Engineer: A helix leucine, ringed by binder side chains, marks this site on an NYN domain-containing protein. The binder is a nanobody, numbered sequentially rather than by an antibody scheme.

Target: MGGNGRPGWRWLDLRALATSIVAARPEWRDSHVARVVYCTTPIDGASNPSGAADQEIYLRALRAAKAVDEITKGRYITKIVKAPLAVRGPKGQAILAAPTWPVMVQDPAGQPVPDARFLVSVAQREEKGSDVNVASHLLLDLLHQRITAAVVISNDSDLAFPVAQARELIPVGMVNPSKNYTAGALRGSPHAGVGRHWWRSLRDTDLTAAQLPVQIGAITRPPGW

Starting nanobody: QVQLQESGGGLVQPGGSLRLSCAASGFTSSIIQMRWYRQAPGEEREFVAFIMTKDGLTNYADSVKGRFTISRDNGKNTLYLQMNSLKPEDTAVYFCVAIDFLFQKSWGQGTQVTVSS

The predicted pose of the binder on its target:
Amino acid sequence: MGGNGRPGWRWLDLRALATSIVAARPEWRDSHVARVVYCTTPIDGASNPSGAADQEIYLRALRAAKAVDEITKGRYITKIVKAPLAVRGPKGQAILAAPTWPVMVQDPAGQPVPDARFLVSVAQREEKGSDVNVASHLLLDLLHQRITAAVVISNDSDLAFPVAQARELIPVGMVNPSKNYTAGALRGSPHAGVGRHWWRSLRDTDLTAAQLPVQIGAITRPPGW
Amino acid sequence: QVQLQESGGGLVQPGGSLRLSCAASGFTSSIIQMRWYRQAPGEEREFVAFIMTKDGLTNYADSVKGRFTISRDNGKNTLYLQMNSLKPEDTAVYFCVAIDFLFQKSWGQGTQVTVSS
Repeated sequence: MGGNGRPGWRWLDLRALATSIVAARPEWRDSHVARVVYCTTPIDGASNPSGAADQEIYLRALRAAKAVDEITKGRYITKIVKAPLAVRGPKGQAILAAPTWPVMVQDPAGQPVPDARFLVSVAQREEKGSDVNVASHLLLDLLHQRITAAVVISNDSDLAFPVAQARELIPVGMVNPSKNYTAGALRGSPHAGVGRHWWRSLRDTDLTAAQLPVQIGAITRPPGW
Repeated sequence: QVQLQESGGGLVQPGGSLRLSCAASGFTSSIIQMRWYRQAPGEEREFVAFIMTKDGLTNYADSVKGRFTISRDNGKNTLYLQMNSLKPEDTAVYFCVAIDFLFQKSWGQGTQVTVSS
């Protein structure tokens, strides 16, 4: 499940969202949402304590409202990677950066080294586990024969193979939560496997129509959500 | 290997009913889903319905919802398609399909259903 980080729309009722998406499909109008699974990654409390606290409030709200049947958490890792320094070429391609004025490279004899390249160490923060958790839940529910259709809210091309396998047995709807075009690897054919697959983007109206109540028992929506 | 044999096709008037059967033999314990497809002359095969073998969950094409019912017997070696309120548009060869846990498909040879005055 993709998260929406836009202020004022983060307090999302995931079951209401899934229900409205299914209800909007004429072919699926007699269907009901049997399971809602939210695959997310915990915010690091050490680096973002207010964000981590707000996320915990949201996850508790989801459970309290019964807006989700399962929450499965991934993790972030931070690592130092070494990569060649590059610039963006005219067609968006990566071109290795070369020495140019005012930063030049010389050999020990003082001669220019115009084909020198730079290797830089960068901190890279990488999310781990969300895609695997989405794929695992999809395929486990399918192979345990708990579902006859699925909606996957993601634009992650790494899901292409699991989604293609699910399409062999059940119709699958893909919902793109991002501003980007649907990943080409996720499109496939509406007639692949069992057929009747579909694609759409997530709209602002989908989000505004599917908000949790501001107050759920003792739980209150965080400021700015 | 799974072998499939359809039966129960025939000629019926509009508004009538037929019940198709599909007997499965061989390695039937490997089957996770069974399906009906149909193919009218000059057209591509069309999905009709499927049933999951564990809990009997079903799914239907919109064109047949409310008129057709897919089911399996208690022995789970026979697939059925009860077809009610038949229309001329339902005229086709109907195929039974079994899908195993490796997603391998086994097809029957088909049975003709003709809906005509």

Analyst: That leucine is target L169. Every structure and effect we discuss comes from computed models of the interface, not from measurement.

Engineer: Binder F103 in CDR3 rests against target L143, Q165, E168 and L169. Does F103V make a weaker binder?

Analyst: Not weaker, just about equivalent in the prediction, so the starting design remains the reference, our best so far. Valine keeps only E168 and L169, suggesting that the ring's extra reach is dispensable.

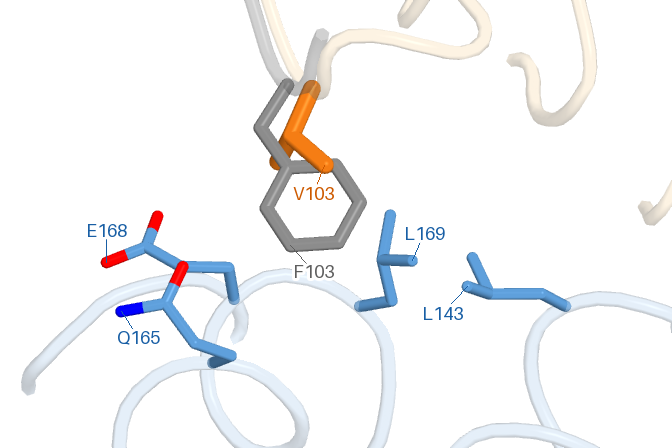
F103V is shown with the old side chain gray, the new one orange, and target L143, Q165, E168 and L169 blue. Here and below, any dashes link polar atoms that lie close in one sampled model; the text follows the consensus of the predictions, so the two can differ.

Engineer: Binder F50 in CDR2 lies against target T148, I170 and V194. Would F50V improve on the reference?

Analyst: No, a large predicted setback. The variant has no reliable placement on the target. Valine is probably too short to cover this largely nonpolar patch.

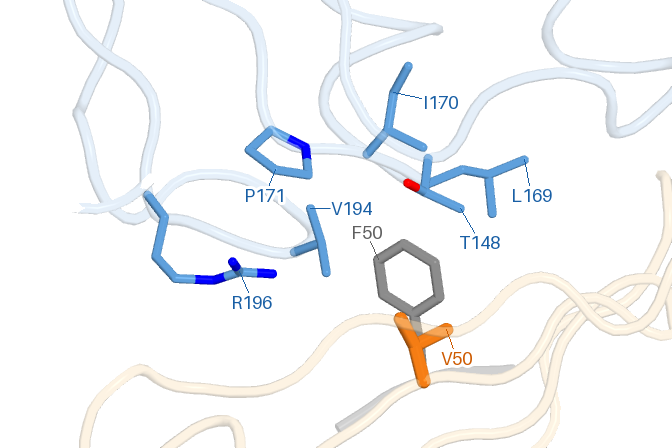
F50V is overlaid on the reference pose near target T148, I170 and V194.

Engineer: Binder I99 in CDR3 touches target L169. Does I99P strengthen the hold?

Analyst: No, predicted binding stays roughly level, and the reference stands. Proline still meets L169, and binder Y37 gains a hydrogen bond to the target's G193 backbone. A smaller nonpolar residue seems sufficient here.

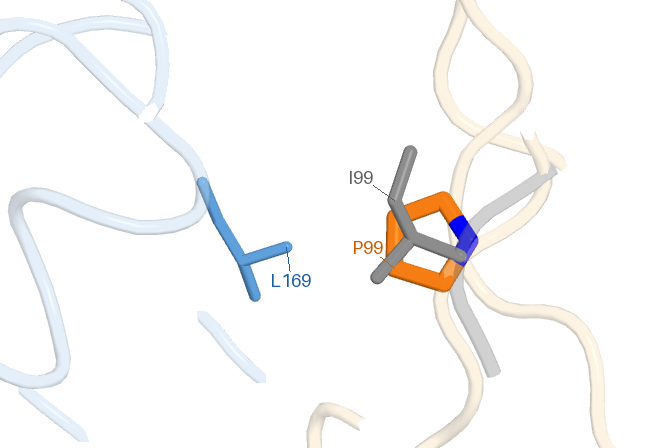
I99P appears beside target L169.

Engineer: Binder R35 in CDR1 hydrogen-bonds to the target's E168 backbone and touches V194, while L57 in CDR2 leans on target R146 and T148. Gain, loss or no change from R35E+L57Y?

Analyst: A large predicted loss, with no trustworthy bound arrangement. Glutamate cannot donate arginine's hydrogen bond and may repel E168, while tyrosine may crowd the target loop. Either swap could be responsible.

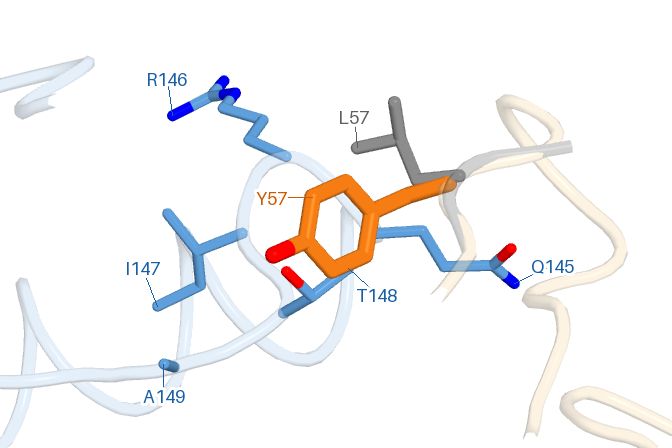
L57Y is overlaid on the reference pose near target R146 and T148.

Engineer: Does L57Y+F103Y weaken the binder? It replaces the same leucine, plus the ring lying against target L143, Q165, E168 and L169.

Analyst: Yes, it is predicted to be much weaker, and its contacts are unresolved. L57Y is shared with the previous variant, which raises suspicion, but burying a new hydroxyl at 103 could also be costly.

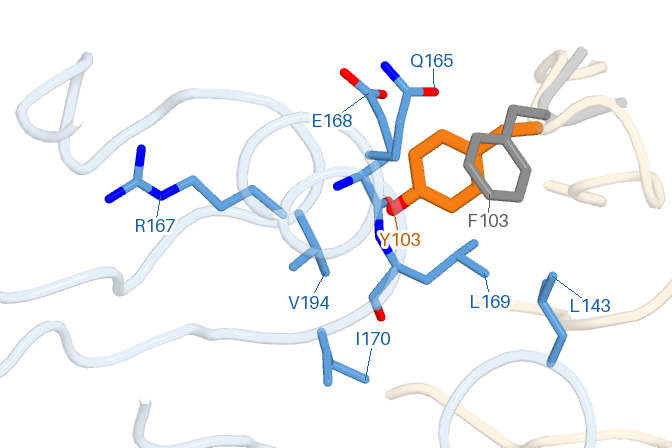
F103Y is overlaid on the reference pose near target L143, Q165, E168 and L169.

Engineer: Binder T58 in CDR2 grazes target T148, and I99 meets target L169. Would T58S+I99V be an improvement?

Analyst: Yes, a predicted improvement, and it becomes the reference. Serine still grazes T148 and valine still meets L169. Each side chain loses a carbon, but the contacts neither explain the gain nor show which swap matters.

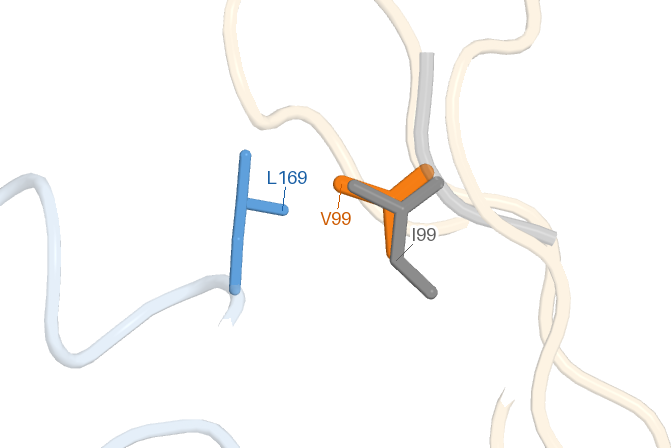
I99V appears beside target L169.

Engineer: Binder M34 in CDR1 and F101 in CDR3 make no consistent contact with the target. Does M34E+F101L strengthen the hold?

Analyst: Yes, modelled binding strengthens, and both swaps join the reference. Neither new residue steadily touches the target either. An indirect effect on loop shape is possible, but the cause is unclear.

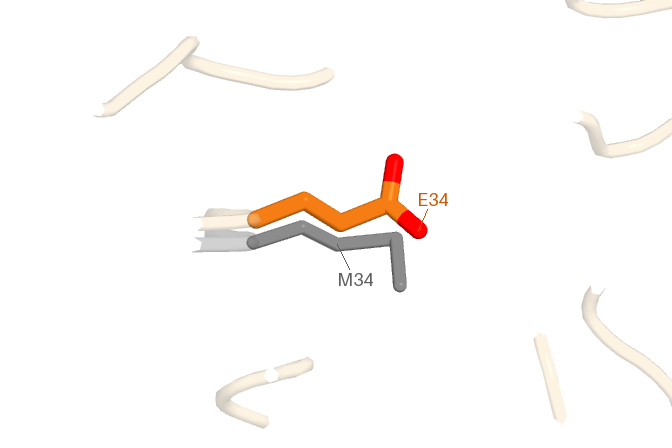
M34E is shown with no target residue close enough to draw.

Engineer: Binder S58 skims target T148, while its neighbour N59 hydrogen-bonds to the T148 backbone and to target R196. Gain, loss or no change from S58V+N59H?

Analyst: A large computed loss, so the reference stays. Valine still skims T148. Histidine keeps the R196 bond and meets target P171, but loses the backbone bond. Elsewhere, binder F47 gains contact with target V194, and binder D62 forms a salt bridge with R196. The lost bond may outweigh these additions, though valine could share the blame.

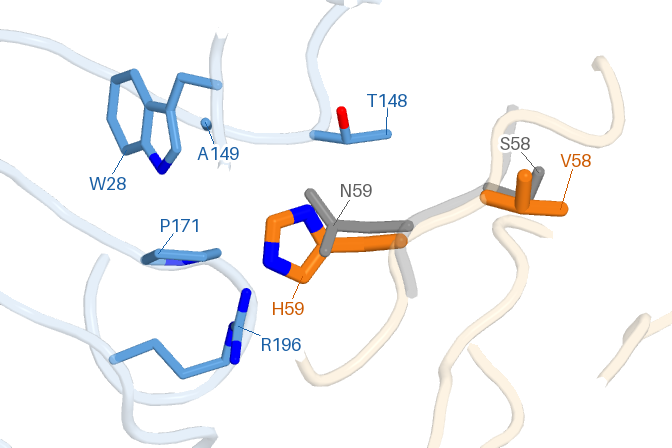
S58V+N59H appears with target T148, P171 and R196.

Engineer: Binder F50 now covers target T148, I170, P171 and V194, and L57 rests on target R146 and T148. Would F50L+L57P improve on the reference?

Analyst: No, a major predicted setback, leaving no dependable docking. Leucine, like valine earlier, lacks the broad flat face this patch seems to prefer. Proline could also distort the CDR2 backbone.

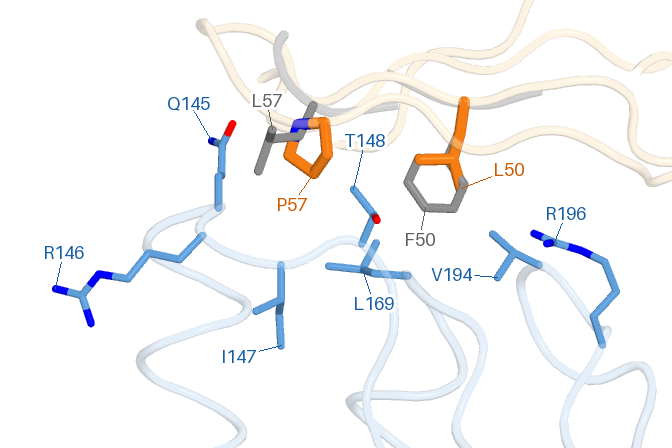
F50L+L57P is overlaid on the reference pose near target R146, T148 and V194.

Engineer: Binder D55 in CDR2 just brushes target Q145. Does D55Y strengthen the hold?

Analyst: Yes, predicted binding is stronger, and this becomes the reference. Tyrosine lightly touches target H144, Q145 and R146. Its long, polar-tipped ring may suit this polar loop, though such faint contacts make that tentative.

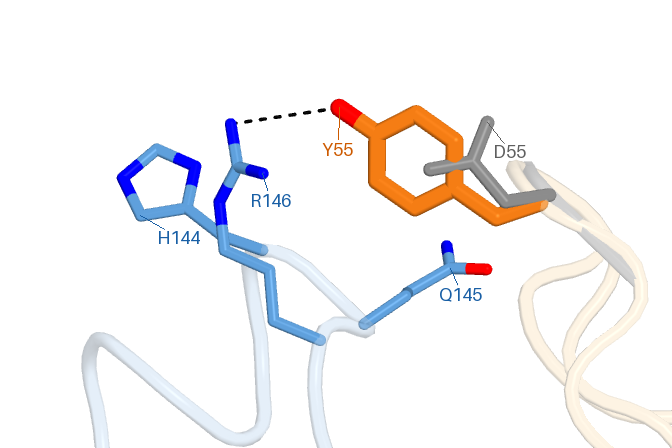
D55Y appears beside target H144, Q145 and R146.

Engineer: Binder K54 in CDR2 lies against target Q145 and bonds to it through the backbone, while L57 now rests on target R146. Is K54S+L57Y a weaker binder?

Analyst: Yes, far weaker in the prediction, with no credible pose to inspect. Serine could keep a backbone bond but offers less packing. With L57Y again part of a large loss, tyrosine probably fits poorly there, although these pairs do not isolate it.

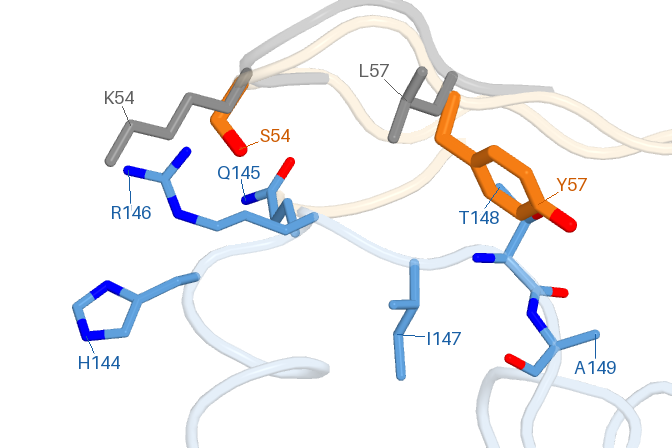
K54S+L57Y is overlaid on the reference pose near target Q145, R146 and T148.

Engineer: Binder Y55 skims target H144, Q145 and R146, and N59 bonds to the target's T148 backbone and R196. Would Y55T+N59Y be a step forward?

Analyst: No, the prediction is a lateral move, and the reference holds. Threonine settles against Q145 and hydrogen-bonds to its backbone. Tyrosine at 59 trades asparagine's bonds for new ones to target E27 and W28, lying against both and P171. New contacts may offset the lost ones, but the two swaps' effects cannot be separated.

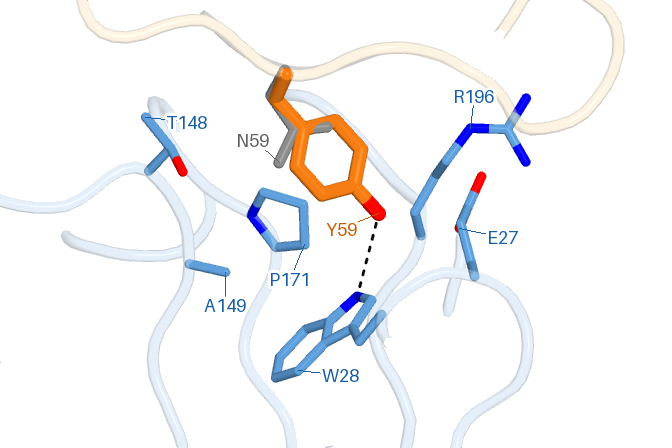
N59Y appears with target E27, W28, T148, P171 and R196.

Engineer: Does Y55I strengthen the hold, replacing that same binder tyrosine beside target H144, Q145 and R146?

Analyst: No, binding is expected to weaken, so tyrosine stays. Isoleucine brushes H144 and Q145 but no longer reaches R146. A shorter, wholly nonpolar side chain seems less suited to this polar edge.

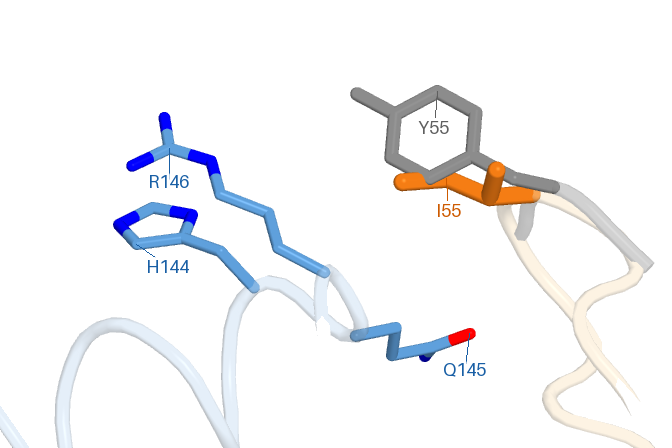
Y55I appears beside target H144, Q145 and R146.

Engineer: In CDR3, binder F103 now sits against target Q165, E168 and L169, and binder K105 forms a salt bridge with E168. Gain, loss or no change from F103H+K105F?

Analyst: A large predicted loss, with no reliable complex. Phenylalanine cannot form the salt bridge, and histidine brings polarity next to L169. Since valine is tolerated at 103, the lost charge is a plausible cause, but histidine may contribute.

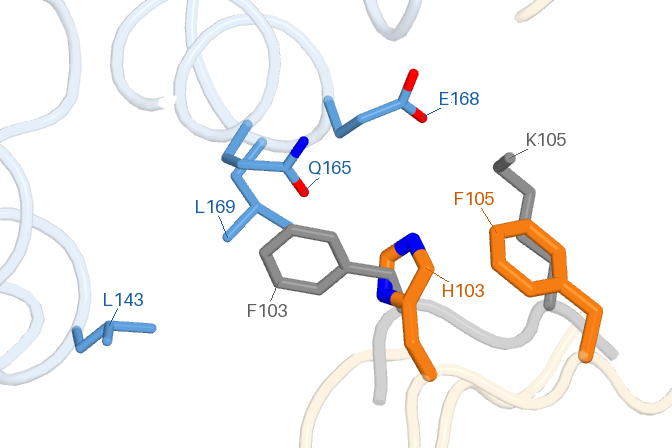
F103H+K105F is overlaid on the reference pose near target Q165, E168 and L169.

Engineer: Which design comes out best overall?

Analyst: The one carrying M34E+D55Y+T58S+I99V+F101L. It is predicted to bind far better than the start, with a confidently modelled interface.

Final nanobody: QVQLQESGGGLVQPGGSLRLSCAASGFTSSIIQERWYRQAPGEEREFVAFIMTKYGLSNYADSVKGRFTISRDNGKNTLYLQMNSLKPEDTAVYFCVAVDLLFQKSWGQGTQVTVSS

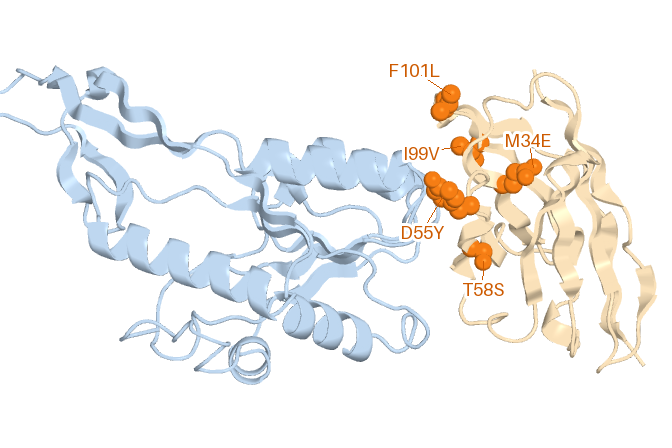
The final complex shows the target pale blue, the binder pale orange, and side chains that differ from the start as orange spheres.

Engineer: So what does this target want from a binder?

Analyst: The predictions favor keeping the central contacts and tuning their surroundings. At the target helix, binder I32, Q33 and F103 surround L169, Q33 and R35 bond to the backbone, and K105 pairs with target E168. Keep hydrogen-bond donors at 33 and 35, a positive charge at 105, and a nonpolar residue at 103, where valine also serves.

Along the target loops, binder residues 52 to 54 hold target Q145, F50 covers the patch around target I170 and V194, and N59 links target T148 and R196. The predictions favor phenylalanine at 50, leucine at 57, and tyrosine over aspartate or isoleucine at 55. Asparagine suits 59, though tyrosine there does about as well when paired with binder T55.

They disfavor shrinking binder F50. On the less certain evidence of paired swaps, they also disfavor tyrosine or proline at 57, reversing the charge at 35, removing it at 105, and S58V+N59H.